Researcher: This site offers an exposed strand edge, with backbone groups that need hydrogen-bond partners, beside a partly greasy helix. A binder has to suit both. The target is a Roadblock/LAMTOR2 domain-containing protein from Gammaproteobacteria: MSARVMPPELIAAFDEEIRRLHARVSGVIGCVLATTDGRRVSAVVDNEADPQRVSAMVGSIVALGETIGREVMIGRTQFVAVSAVDGTILLQRVPARRDLLVVGTLARRHTNLGILLHETGITAEAAARTFDAWLGHDQPPA

The starting minibinder has 64 residues: DDVRVTVTRRPDGSYLFRYEFYDDDGNVTTIEIAIDAEGDDEEVIRERATANALLFADWLRRNQ

Predicted complex (target, then binder):
Amino acid sequence: MSARVMPPELIAAFDEEIRRLHARVSGVIGCVLATTDGRRVSAVVDNEADPQRVSAMVGSIVALGETIGREVMIGRTQFVAVSAVDGTILLQRVPARRDLLVVGTLARRHTNLGILLHETGITAEAAARTFDAWLGHDQPPA
Amino acid sequence: DDVRVTVTRRPDGSYLFRYEFYDDDGNVTTIEIAIDAEGDDEEVIRERATANALLFADWLRRNQ
Repeated sequence: MSARVMPPELIAAFDEEIRRLHARVSGVIGCVLATTDGRRVSAVVDNEADPQRVSAMVGSIVALGETIGREVMIGRTQFVAVSAVDGTILLQRVPARRDLLVVGTLARRHTNLGILLHETGITAEAAARTFDAWLGHDQPPA
Repeated sequence: DDVRVTVTRRPDGSYLFRYEFYDDDGNVTTIEIAIDAEGDDEEVIRERATANALLFADWLRRNQ
């Protein structure tokens, strides 16, 4: 069985949730939904952001999610935050029935991490509900 | 080379692992990971947090 293909309707729902996250938090430069095996599912970035910088940042978030999924097995990861001179990356588990998705945000330096965690958490929960609804519809009962 | 690792218990019972990586100019990159513990063995959790510092250092080098 090859990689699972998400239908356009599901991706559109994820796009909307990611857009809402970007709009809710000032200081967010971009948002991404990705799989733990390294696939980008949805991304929204500031119109004024350098496309090359944005591509690199999305790649970094995906690589971090992959690292969490494969190498850091101390328990269930809730979030990872990376804070540097040029900004903050926050990556948060999507709490769906399957641990396949993460939400990442890139924010300017000095963005309030507590607010970012809260708002990203809301998005992660909404994505989980959307993903679980699709999984239940598309898969036969156990 | 120079990394500081701290482990703090959060109010919800999870653990916050904080890694501080310093570059040659004195800038710091901080990685914070919140993890739900699967048991009460804090000694193992702290040992794993320390051992994982190299993994995060590798990630930083590849993604900066």

Modeller: Its third strand pairs with that edge, and its helix lies against the target's helix. All structures and outcomes here are computed predictions, so real binding may differ.

Researcher: What do T30L, D36Y and E38L do in the first round?

Modeller: The variant ranks higher and becomes the working design. Binder Leu30 keeps the backbone bond to target Ser83. In the binder's loop, Tyr36 adds packing against target Arg76, while position 38 still has no lasting contact. This round cannot separate their contributions.

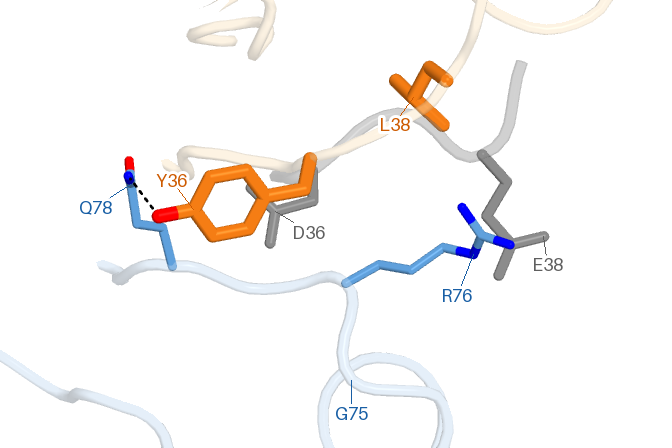
D36Y and E38L near target Arg76 and Gln78, with old side chains gray, new ones orange and target residues blue. In every panel, a dashed line is a polar contact in that particular model; the text goes by what most predictions agree on, which may be fewer bonds.

Researcher: And L16Y with I35D?

Modeller: That ranks lower. Binder position 16, on the second strand, loses target Phe79. Binder Asp35 trades packing on target Arg76 for a hydrogen bond and packing with Thr77, perhaps a poor exchange for a hydrophobic side chain.

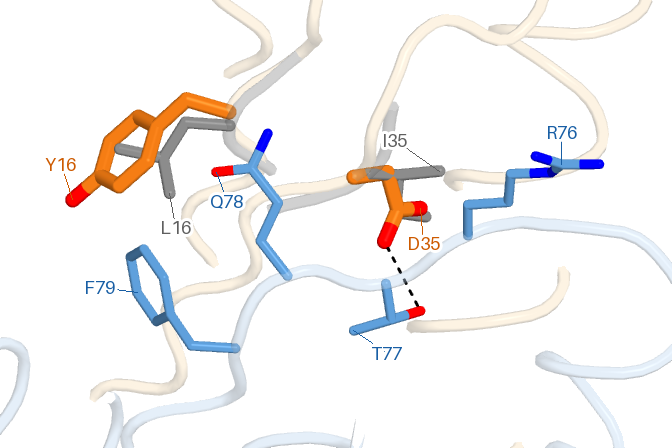
I35D and L16Y beside target Arg76, Thr77 and Phe79.

Researcher: What about L30T, E32D and F56T?

Modeller: The modelled interaction gets much weaker. On the binder's helix, Phe56 rests against target Leu64, Ile68 and Val80, whereas threonine only grazes Leu64. Both strand changes keep their backbone bonds, so I suspect the lost ring.

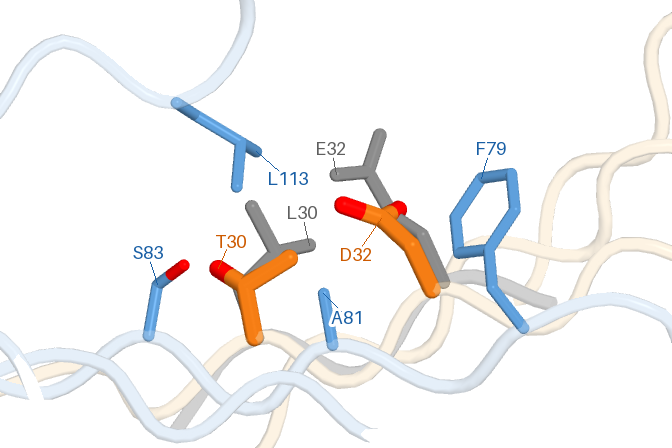
E32D and L30T opposite target Ala81 and Ser83.

Researcher: How do L55E and W59L fare on that helix?

Modeller: They come out far behind in the prediction. Binder Trp59 hydrogen-bonds to the target's Ser60 backbone and also covers its Ala63, Leu64, Val82 and Ile89; leucine reaches only Leu64. Binder Glu55 swaps packing on target Thr67 for a salt bridge with Arg70, apparently too little compensation.

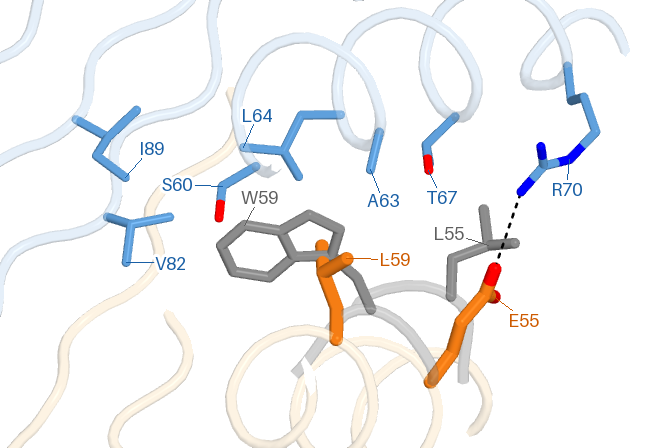
W59L and L55E among target Ser60, Leu64, Thr67 and Arg70.

Researcher: What happens with L30T and I31L?

Modeller: The pair ranks far worse. Binder Thr30 keeps its backbone bond, and Leu31 touches target Val80 as well as Val82. These contacts don't explain the drop.

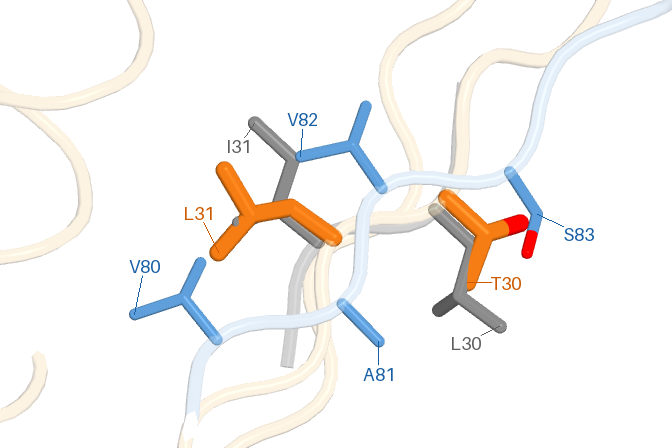
I31L and L30T along target Val80, Val82 and Ser83.

Researcher: And E32D with Y36D?

Modeller: It ranks worse. Both keep their backbone bonds, but binder position 36 stops packing against target Arg76. Elsewhere, binder Ile33, Phe56 and Trp59 lose some packing, suggesting a shifted fit.

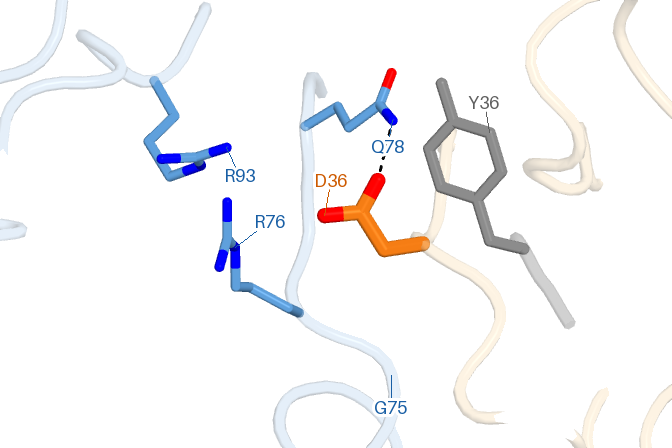
Y36D near target Arg76, Gln78 and Arg93.

Researcher: What of A34E, L55Q and N63Q?

Modeller: Together they are predicted to be severely damaging, and no reliable bound arrangement emerges. Binder Ala34 normally sits against target Gln78 and Phe79, where glutamate might not fit, but there are no new contacts to interpret.

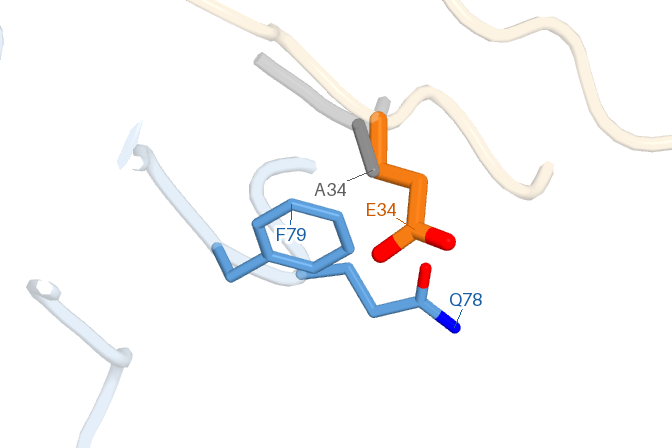
A34E, overlaid on the earlier design's pose, beside target Gln78 and Phe79.

Researcher: How does L30T combine with Y36D?

Modeller: That comes out ahead in the prediction and becomes the working design, leaving only E38L from the first round. Binder Asp36 keeps its contacts with target Arg76 and Gln78 and gains a salt bridge to Arg93, which neutral tyrosine cannot make. Binder Ile33 and Ile35 also pick up target Val72. Since Y36D falls behind when paired with E32D, any benefit seems to depend on context.

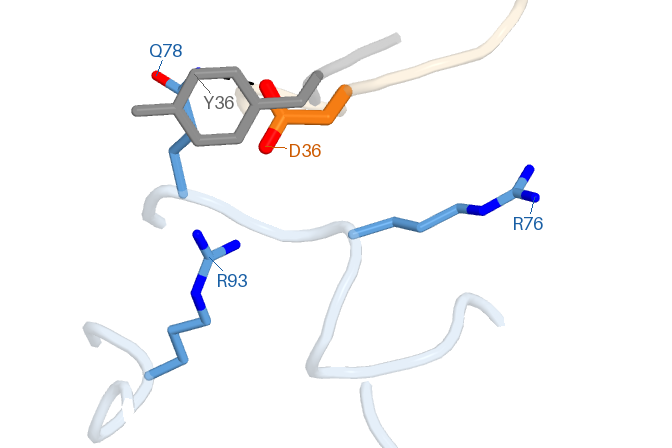
Y36D with target Arg76, Gln78 and Arg93.

Researcher: From there, what do R10E, A34G and N52L give?

Modeller: A much weaker modelled interaction. Binder position 10 loses its hydrogen bond to target Gln78. Binder Gly34 still pairs with target Gln78 and Phe79 but has no methyl to pack against them. The binder's position 52 remains marginal.

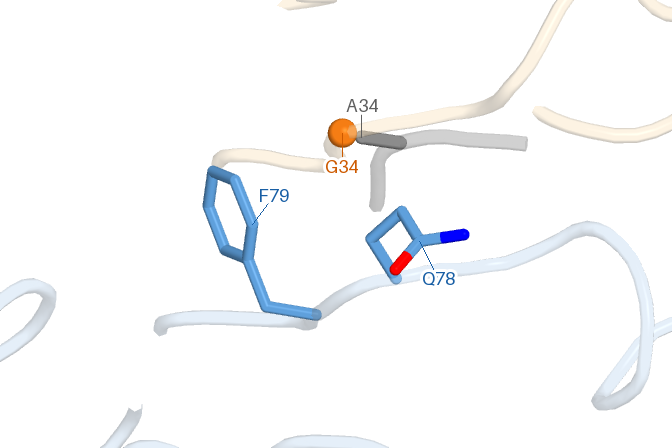
A34G opposite target Gln78 and Phe79.

Researcher: And R10A, I33Y and I35E?

Modeller: The design ranks lower. Binder Ala10 cannot hydrogen-bond to target Gln78. Binder Tyr33 gains a hydrogen bond to target Thr77, but both isoleucine replacements lose target Val72, which probably suits aliphatic neighbours.

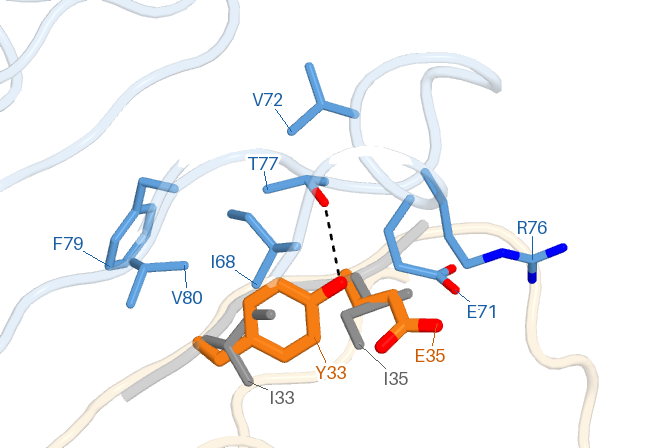
I33Y and I35E among target Val72, Arg76, Thr77 and Val80.

Researcher: What about I31F, A34Y and R48H?

Modeller: They fall far behind in the prediction. Binder Tyr34 loses backbone pairing with target Gln78 and Phe79, bonding to Thr77 instead. On the binder's helix, His48 lacks arginine's hydrogen bond to the target's Glu71 backbone. Binder Phe31 still meets target Val82.

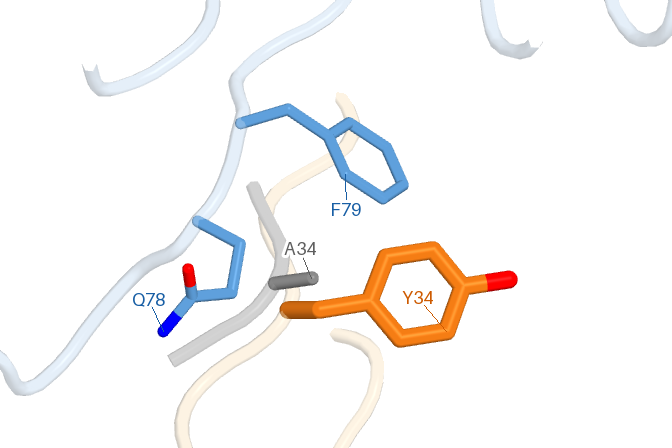
A34Y beside target Gln78 and Phe79.

Researcher: How about N27E, A37L and L55S?

Modeller: That set ranks far lower. Binder Leu55 lies against target Thr67 and Glu71, while the smaller serine just brushes Thr67. Binder position 37 loses its backbone bond to target Arg76, and 27 stays peripheral. Either loss could matter.

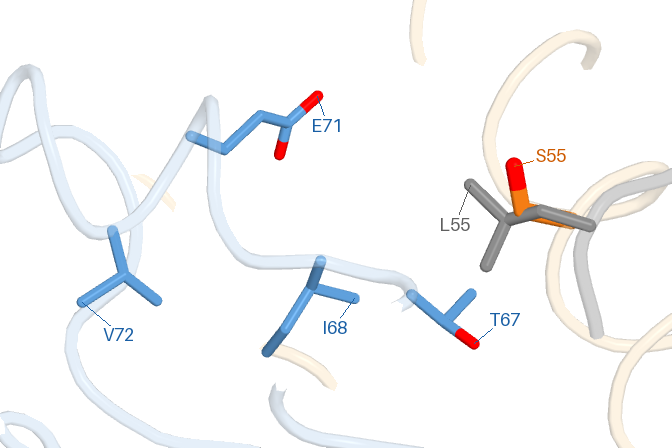
L55S facing target Thr67 and Glu71.

Researcher: What does R48H do with N63W?

Modeller: The modelled interaction weakens greatly. Binder Trp63 spreads onto target Met57, Val82 and Ile89 but drops the hydrogen bond to Ser60, and binder His48 again misses target Glu71. Extra hydrophobic contact does not rescue the pair.

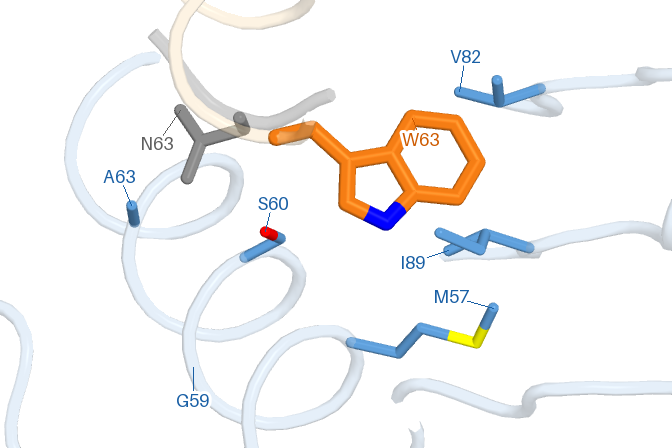
N63W among target Met57, Ser60, Val82 and Ile89.

Researcher: And D12E, S14D and T29A?

Modeller: They are predicted to be very damaging. Binder positions 14 and 29 hardly engage the target either way. But both Glu12 and Arg10 of the binder lack the earlier hydrogen bonds to target Gln78, so the longer acid may disturb that polar cluster.

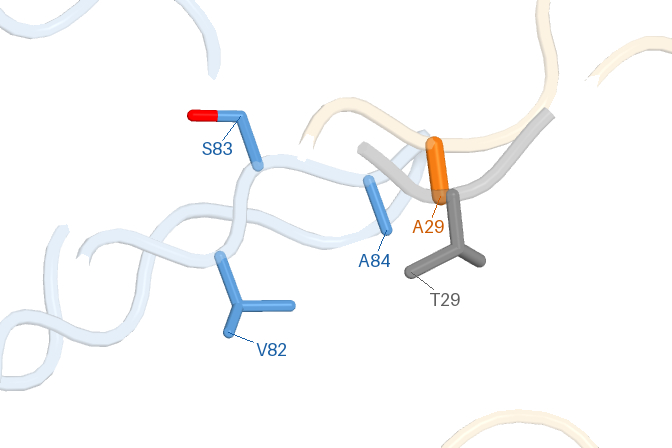
T29A near target Val82, Ser83 and Ala84.

Researcher: What follows from E32D, A37I and R48V?

Modeller: The result ranks much worse. Binder Asp32 stays paired with target Ala81, but binder Ile37 loses the bond to target Arg76. Binder Val48 touches target Ile74 and cannot replace arginine's hydrogen bond to Glu71.

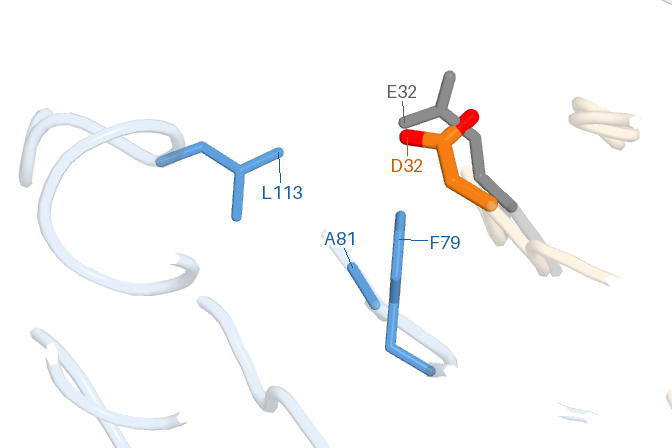
E32D beside target Phe79, Ala81 and Leu113.

Researcher: What about A34G, V44L and A57H?

Modeller: The prediction puts them far behind. Binder Gly34 again gives up packing on target Gln78 and Phe79. The two helix positions have no lasting target contact before or after, so any effect from them is presumably indirect.

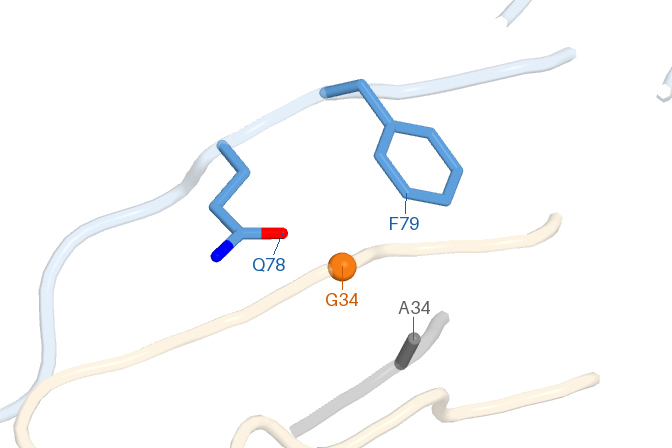
A34G next to target Gln78 and Phe79.

Researcher: And A34Y, D36E and R62T?

Modeller: This round ranks far lower. Binder Tyr34 keeps its backbone pairing here, but Glu36 loses the salt bridge to target Arg93, and binder Arg10 and Asp12 lose their bonds to target Gln78. Removing binder Arg62's positive charge near target Arg70 does not offset these losses.

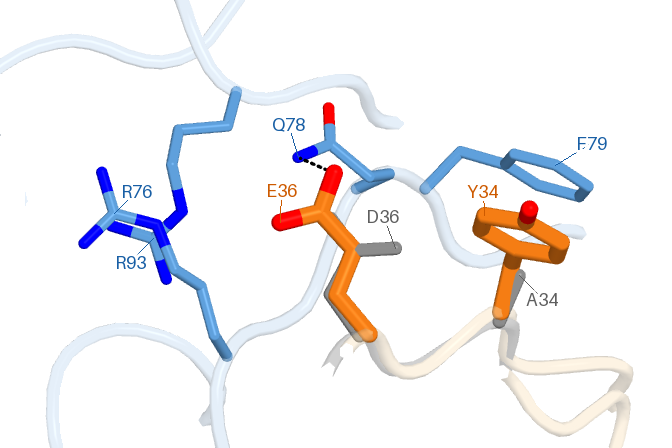
A34Y and D36E with target Arg76, Gln78, Phe79 and Arg93.

Researcher: Which design is best overall?

Modeller: The working design from round eight: DDVRVTVTRRPDGSYLFRYEFYDDDGNVTTIEIAIDALGDDEEVIRERATANALLFADWLRRNQ

It ranks far better than the start, with a confidently predicted interface. The only difference is E38L, which isolates that change as the source of the gain. Binder Leu38 has no lasting target contact, so direct packing doesn't explain it; it may help position the loop carrying Asp36.

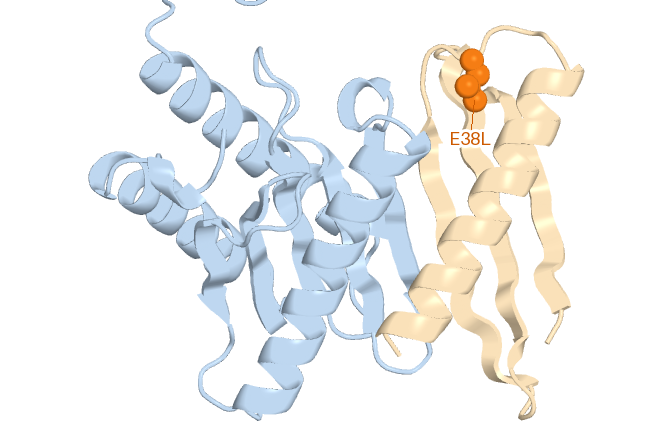
The final complex, with the target pale blue, the binder pale orange and the E38L side chain as orange spheres.

Researcher: So what does this target want from a binder?

Modeller: The predictions favor a strand paired along the target's edge through binder positions 30, 32, 34 and 36. Isoleucines at 31, 33 and 35 cover the target's valines, and alanine fits at 34. Binder Arg10, Asp12 and Asp36 hydrogen-bond to target Gln78, with Asp36 also reaching target Arg93. The binder's loop does better with leucine than glutamate at 38.

On the binder's helix, they favor hydrophobic Leu55, large aromatics at 56 and 59, and arginine's long reach at 48. They disfavor shrinking those residues, glycine or bulk at 34, acids at 35 and larger side chains at 37, though these warnings are inferred from changes made in combination.